# Fitting a nanobody to holo-[acyl-carrier-protein] synthase

A surface that mixes charged and oily side chains poses an awkward problem. A binder gains by shielding hydrophobic groups from water, but it pays for any charge it buries without a partner. This site on holo-[acyl-carrier-protein] synthase, from an unclassified member of the Parcubacteria group, is just such a mixture.

The target sequence: MKSIGIDIVEVKRFRNVPYKKGSVFYSKIFSDAEIKYCLSKDDPYPHFAARFAAKEAVLKCLKSTIYKIKEVEILNDKKGVPFVRLHGRKSLVVSRFLISLSHTKDQAAAIAFLQ

The starting binder, a 126-residue nanobody: QVQLQESGGGLVQAGGSLRLSCAASERDFRYYVVGWFRQGPGKEREFAAAIDLDSGRTYYADSVKGRFTISRDNDKNTVYLQMNSLKPDDTAVYYCAASVTSAWGFRRSLDAIDYWGQGTQVTVSS

The two are predicted to dock like this:
């Protein structure tokens, strides 16, 4: 069944809780790979916010909310194109999602489409 | 880690009021969705109310809408549930819950909840 999800997130949600190694807050939301990717950026907080928005958009597409937000990984291929991996279950679900992310200094948005 | 401590439960007559409190131990608490679930005798734990601490938006189950009000005090890292016009069917253990997920996820799945309080008993007599 086709589905669409959208989410908007204020960047301050992450900027006001600066990342520290061992952060429980960040580790509840992001995988190690996602954290590494965001921290590679000059300003990581818009990227954290955009990934959060994408995870939420994906969860809104899903018929069941059995996934924790961390289990919805937003990754990039070698060309920088974002894609979805659901932790430990189905590669087919990964191939069925189309996602797009965008951000400013202050806000991030994402849309997810489940084909 | 977030530690959640509920208070304010007790025995009350039908039609009466109670105010529950949920205090959090962490400074980063303000960026969570926080709310209340309840579990009546022989029932599953169900969503009652939530507040997104960042935006201030509130959400209610249909069964409590208009009678319960959730609010926050950011200075005290505390969320309140004002329960008015109480009915015997409101009798339950009330659990404070917190999650980094959105309010949408918070309301739809117990699996989305990151932290649970110990629970406080609310008993509404006829």
């Amino acid at each position: 069944m086709k589905s669409i999800g959208i989410d908007i997130v204020e960047v301050k949600r992450f900027r006001n809780v600066p990342y520290k190694k061992g952060s429980v807050f960040y580790s509840k939301i992001f995988s190690d790979a996602e954290i590494k990717y965001c921290l590679s950026k000059d300003d990581p907080y818009p990227h954290f916010a955009a990934r959060f928005a994408a995870k939420e958009a994906v969860l809104k597409c899903l018929k069941s909310t059995i996934y924790k937000i961390k289990e919805v990984e937003i990754l990039n291929d070698k060309k920088g194109v974002p894609f979805v991996r659901l932790h430990g279950r189905k590669s087919l679900v990964v191939s069925r999602f189309l996602i797009s992310l965008s951000h400013t200094k202050d806000q991030a948005a994402a849309i997810a489409f489940l084909q | 880690q977030v530690q959640l401590q509920e208070s304010g439960g007790g025995l009350v007559q039908a039609g009466g009021s109670l105010r529950l409190s949920c205090a959090a131990s962490e400074r980063d608490f303000r960026y969570y969705v926080v709310g209340w679930f309840r579990q009546g005798p022989g029932k599953e734990r169900e969503f009652a109310a939530a507040i997104d601490l960042d935006s201030g938006r509130t959400y209610y189950a249909d069964s409590v809408k208009g009678r319960f009000t959730i609010s926050r005090d950011n200075d005290k890292n505390t969320v309140y549930l004002q329960m008015n016009s109480l009915k015997p069917d409101d009798t339950a253990v009330y659990y404070c819950a917190a999650s980094v997920t959105s309010a949408w996820g918070f309301r739809r799945s117990l699996d989305a909840i990151d932290y649970w309080g110990q629970g406080t008993q609310v008993t509404v007599s006829s």

Every structure and binding effect here comes from computation rather than measurement. Residues are numbered sequentially along each chain, without an antibody numbering scheme. Each variant is built on the best design so far, the current lead, and compared with it.

## The CDR1 and CDR3 loops

Is there any binding benefit from changing Val100 to Asp? None: it is a predicted liability. Valine rests against the target's Lys28 and Ile29 while its backbone hydrogen-bonds to Arg13. The aspartate variant has no reliable modelled pose, so the cost of burying a charge is only a plausible explanation.

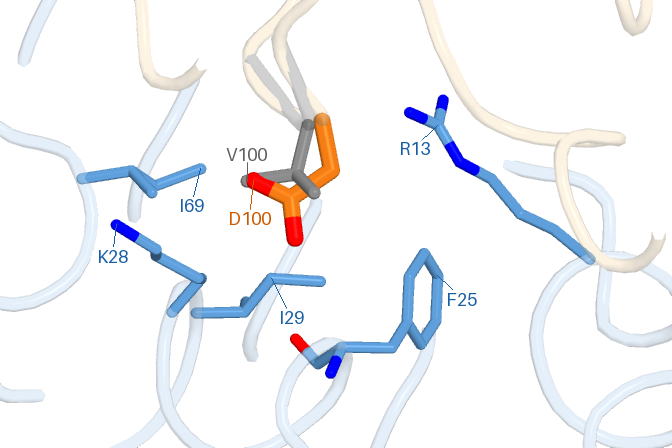
Val100 to Asp, overlaid on the earlier pose, with the old side chain gray, the new one orange, and target Arg13, Phe25, Lys28 and Ile29 blue. In every panel, a dashed line is a polar contact in that particular model; some don't hold up in repeat predictions, and the text doesn't count them.

Would Asp28 to Thr leave binding unaffected? No, predicted binding rises, and this becomes the current lead. Aspartate only grazes the target's Val17, whereas threonine settles against Val17 and Phe25. An uncharged, methyl-bearing side chain probably suits that oily patch better, although binder Trp104 and Asp114 give up contacts elsewhere.

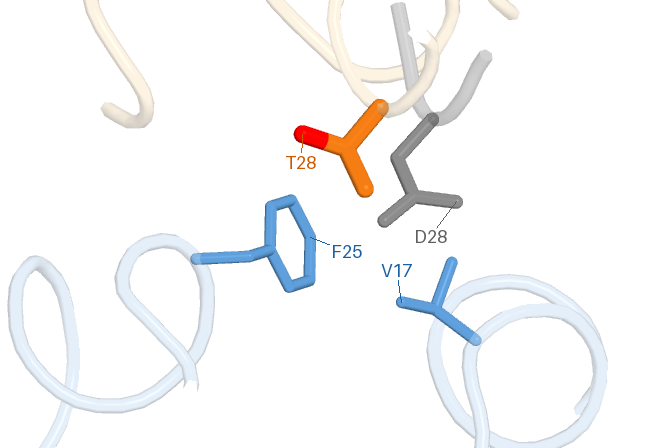
Asp28 to Thr, beside target Val17 and Phe25.

Will the target be bound less tightly after Ser102 to Ile? Yes, less tightly in the prediction. Serine hydrogen-bonds to the target's Glu56 through both backbone and side chain. Isoleucine keeps the backbone bond but offers the carboxylate hydrocarbon in place of a hydroxyl, apparently a poor trade.

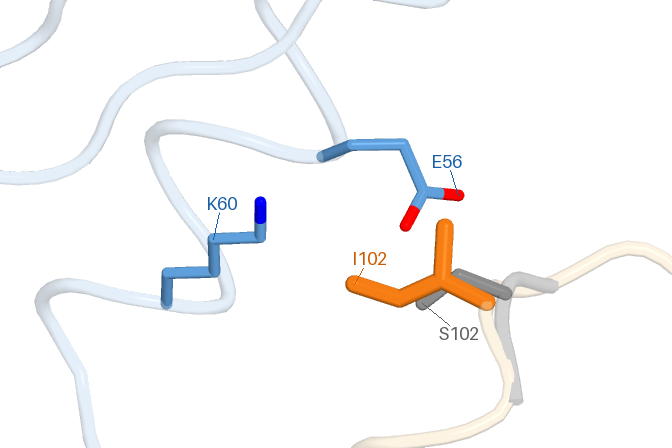
Ser102 to Ile, with target Glu56 and Lys60.

How does Arg108 to His with Ile113 to Glu stack up against the current lead? Behind it on computed binding. Position 108 skims the target either way. The backbones of binder residues 113 and 111, however, both lose their hydrogen bonds to target Lys68. That may explain the decline, though neither change is tested alone.

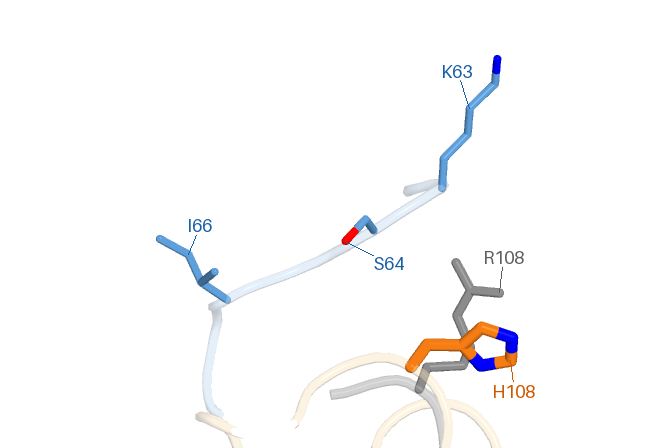
Arg108 to His, near target Lys63, Ser64 and Ile66.

Does binding rise after Thr28 to Asp and Trp104 to Phe? No, it is predicted to fall, and the pose is uncertain. The first change undoes an earlier gain. The second shrinks a ring that lies against the target's Leu59 and Lys60, but its own cost, if any, is unknown.

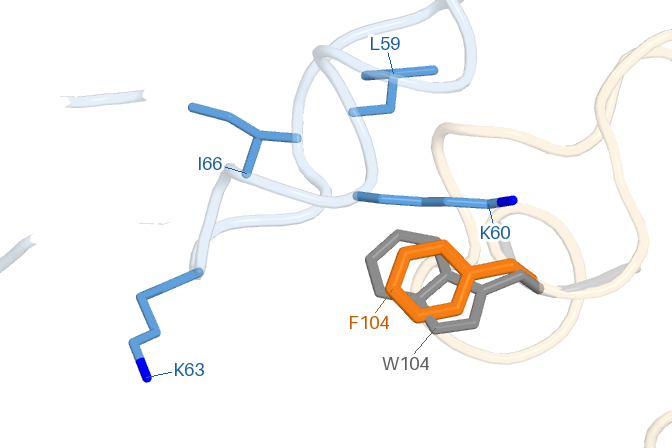
Trp104 to Phe, with target Leu59, Lys60, Lys63 and Ile66.

## Around the target's Glu56 and Phe25

Does Gly105 to Thr bring any benefit? Yes, a predicted benefit, and it is carried forward. Glycine has no lasting contact, while threonine hydrogen-bonds to the target's Glu56. Another partner for that carboxylate seems to outweigh the lost contact between binder Trp104 and target Leu59.

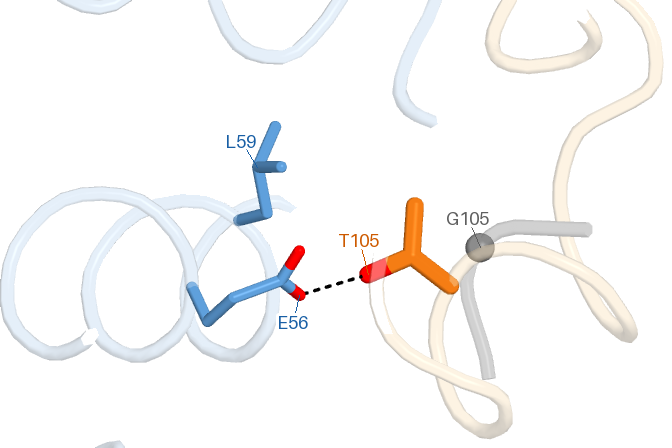
Gly105 to Thr, beside target Glu56 and Leu59.

Is it true that Val100 to Leu leaves binding unaffected? Yes, modelled binding is essentially the same, and valine stays. Both residues nestle against the target's Phe25, Lys28 and Ile29 and keep the backbone bond to Arg13. The extra carbon appears to fit without adding anything.

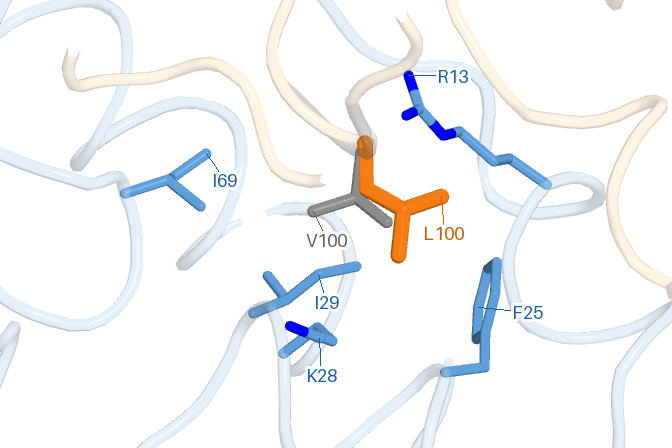
Val100 to Leu, among target Arg13, Phe25, Lys28 and Ile29.

Will Tyr31 to Lys loosen the grip? Yes, weaker binding is expected. Tyrosine covers the target's Asn16, Val17 and Phe25, and lysine loses Asn16. A flexible, charged chain is probably a poorer cover for this patch than a broad ring.

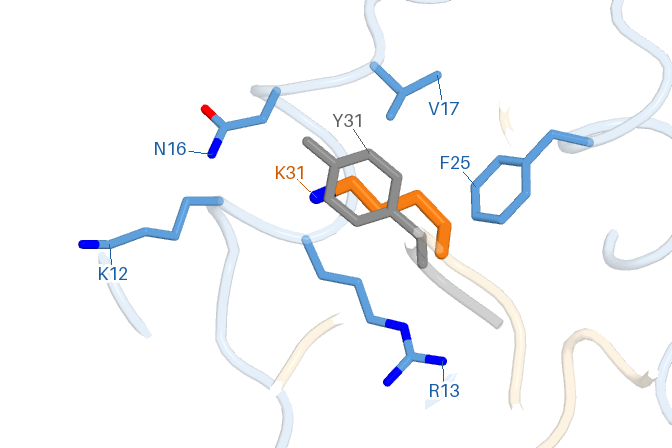
Tyr31 to Lys, with target Arg13, Asn16, Val17 and Phe25.

## The target loops carrying Val17 and Lys68

Where does Thr101 to Ala with Asp111 to Asn stand? Ahead on predicted binding, so both changes are kept. Alanine surrenders a hydrogen bond to the target's Glu56 for glancing contacts. Asparagine, like aspartate, touches target Ile66 and bonds to Lys68 through its backbone. These contacts do not explain the gain.

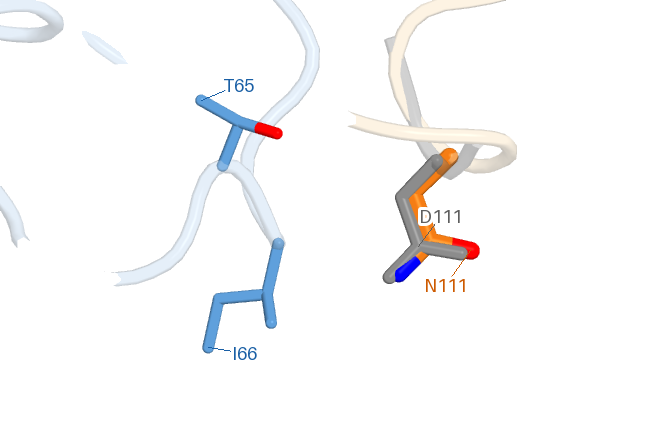
Asp111 to Asn, near target Thr65 and Ile66.

Does binding rise with Thr28 to Tyr and Leu110 to Pro? Yes, computed binding rises, giving a new current lead. Binder residue 28 shifts from the target's Phe25 to Val17, and binder Asp114 regains contact with target Lys28. Position 110 has no persistent contact before or after. Proline may stiffen the loop, or tyrosine may cover Val17 well, but the two effects cannot be separated.

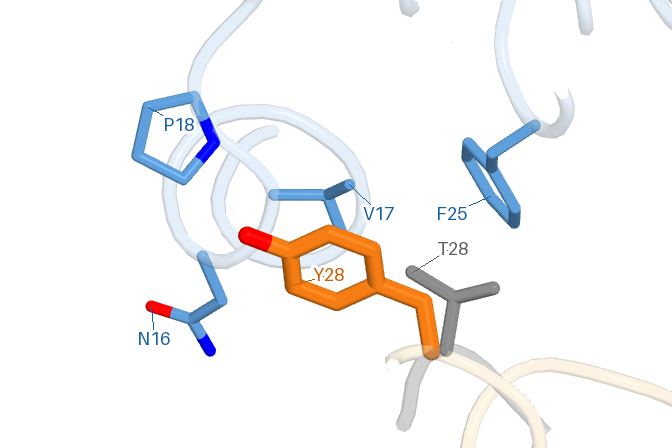
Thr28 to Tyr, with target Asn16, Val17, Pro18 and Phe25.

Is anything gained from Ile113 to Tyr? Nothing: it is a large predicted liability. The backbone hydrogen bond to target Lys68 disappears, and binder Trp104 leaves target Leu59 and Lys60 as binder Phe106 moves onto Leu59 and Lys63. Such distant shifts suggest that the bulky ring rearranges CDR3.

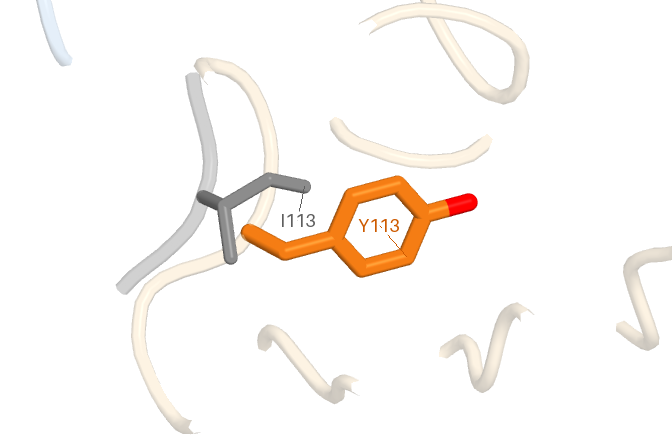
Ile113 to Tyr, with no target residue near enough to draw.

Would binding be unchanged by Tyr32 to Asp and Ser109 to Lys? No, it drops sharply in the prediction. Residue 32 loses its contact with target Phe25 and merely brushes Lys28. Lysine exchanges serine's hydrogen bond to target Thr65 for bonds to the backbone of Leu62 and Lys63. Either the missing ring or added positive charge near the target's lysines could be responsible.

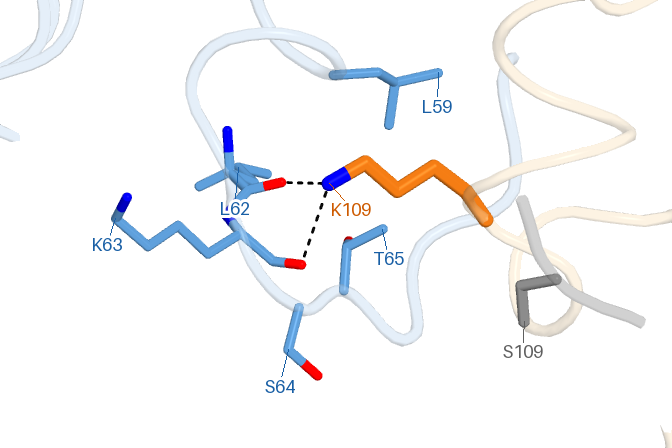
Ser109 to Lys, near target Leu62, Lys63 and Thr65.

## Where CDR3 meets the target's helices

Will the target be held less tightly after Val100 to Phe? Yes, far less tightly, as modelled. The ring reaches the target's Phe14 and Phe52 but leaves Lys28. Meanwhile binder Tyr31 loses target Asn16 and Phe25, and binder Ala101 loses Ile69. Since leucine is tolerated, phenylalanine probably exceeds the available space and displaces other contacts.

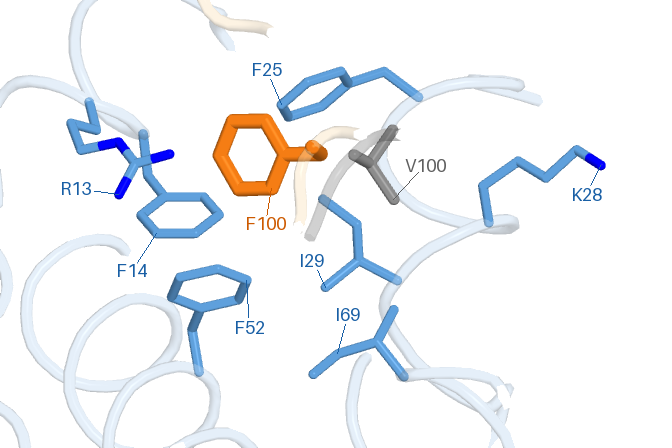
Val100 to Phe, among target Arg13, Phe14, Phe25, Ile29 and Phe52.

How does Tyr28 to Val with Ser102 to Asp compare with the current lead? Far behind on predicted binding, with no dependable pose to inspect. The changes remove a ring from the target's Val17 and replace a hydrogen-bond donor to Glu56 with an acid. Either could hurt.

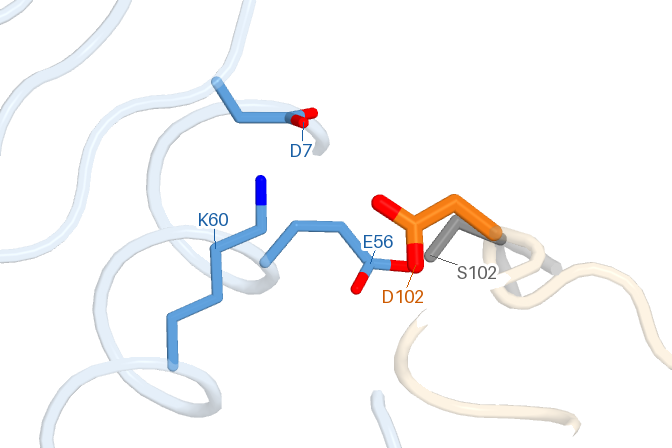
Ser102 to Asp, with target Asp7, Glu56 and Lys60.

Does binding rise if Ser102 to Asp is paired with Tyr115 to Met instead? No, computed binding falls. Aspartate keeps the backbone bond to target Glu56 but puts its negative charge close to both Glu56 and Asp7. Repulsion would fit both Asp102 variants, though methionine also loses most of tyrosine's contact with target Lys28.

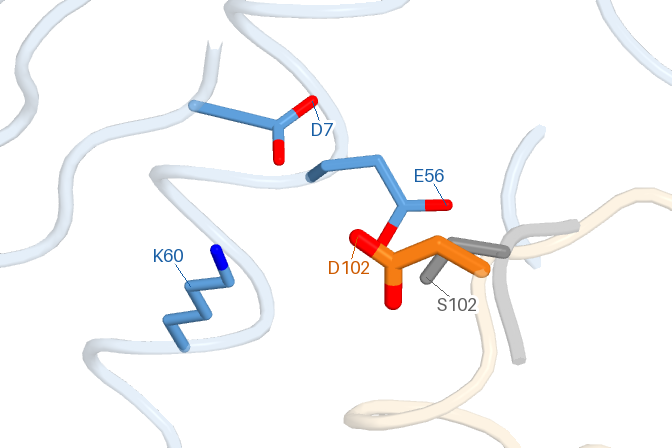
Ser102 to Asp in this pairing, beside target Asp7, Glu56 and Lys60.

## The flanks near target Asn16 and Thr65

Is there a benefit in Tyr28 to Phe with Tyr31 to Ser? No, the pair is predicted to weaken binding. Phenylalanine does not hold the contact with target Val17. Serine hydrogen-bonds to target Arg13 and still touches Phe25, but leaves Asn16 and Val17. Binder Phe29 moves onto Val17 and Phe25, apparently without making up the difference.

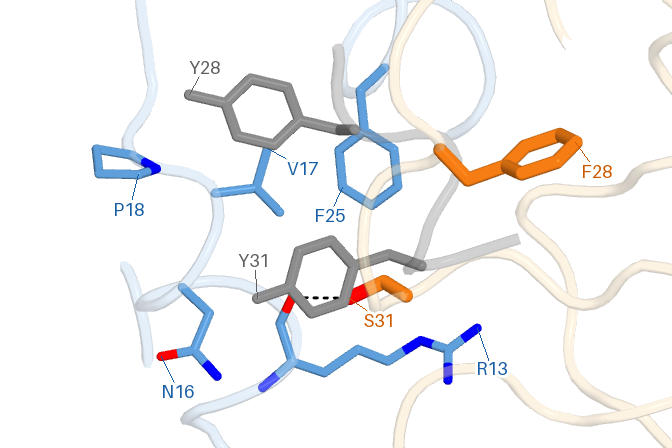
Tyr31 to Ser and Tyr28 to Phe, with target Arg13, Asn16, Val17 and Phe25.

Would Arg108 to His and Ser109 to Asp leave binding as it is? No, it is expected to drop. Position 108 has little contact to lose, but residue 109 forfeits its hydrogen bond and snug fit with target Thr65. New bonds from binder Asn111 to Thr65 and binder Tyr115 to target Lys28 seem not to compensate. Neither change can be singled out.

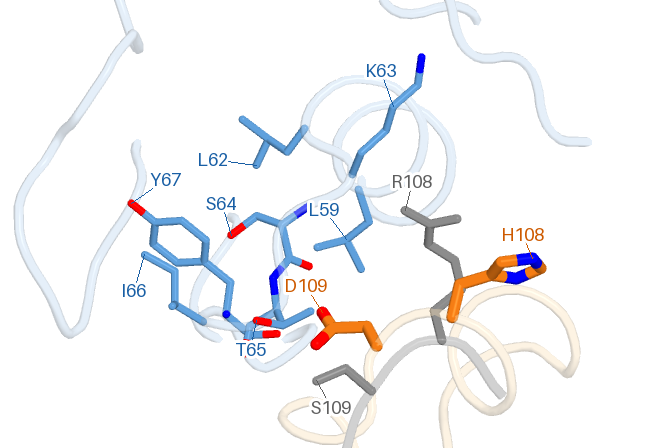
Ser109 to Asp and Arg108 to His, near target Lys63, Ser64, Thr65 and Ile66.

## The whole interface

The best design overall is the variant that introduces Tyr28 and Pro110, which also carries Ala101, Thr105 and Asn111. It is predicted to bind far better than the starting nanobody, and its interface is modelled with confidence.

Its sequence: QVQLQESGGGLVQAGGSLRLSCAASERYFRYYVVGWFRQGPGKEREFAAAIDLDSGRTYYADSVKGRFTISRDNDKNTVYLQMNSLKPDDTAVYYCAASVASAWTFRRSPNAIDYWGQGTQVTVSS

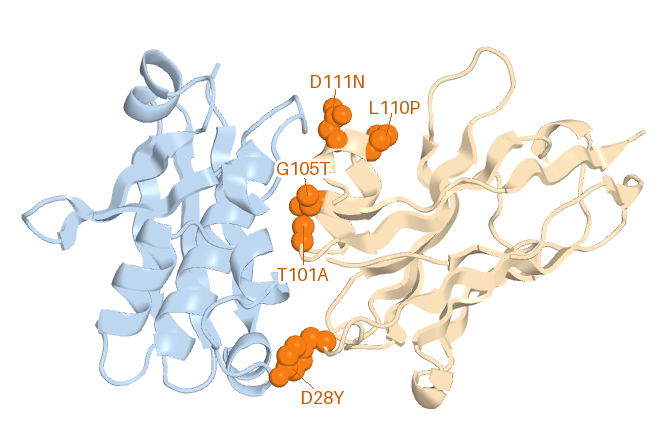
The final complex, with the target pale blue, the binder pale orange, and side chains that differ from the start as orange spheres.

Over the target's Val17 and Phe25, the predictions favor uncharged cover, supplied here by binder tyrosines 28, 31 and 32, with the clearest evidence for a ring at 31. Binder position 100 does best with a modest aliphatic side chain, valine or leucine, and poorly with aspartate or phenylalanine.

At the target's Glu56, they favor small hydroxyl donors, binder Ser102 and Thr105, and argue against an oily or acidic residue at 102. Further along CDR3, the preferred design keeps Trp104 against target Leu59 and Lys60, Ser109 bonded to Thr65, and Tyr115 against Lys28, although those binder positions are only tested in paired changes. Finally, the predictions favor preserving the backbone bonds from binder Asn111 and Ile113 to target Lys68, and avoiding a bulky ring at 113 that may distort the loop.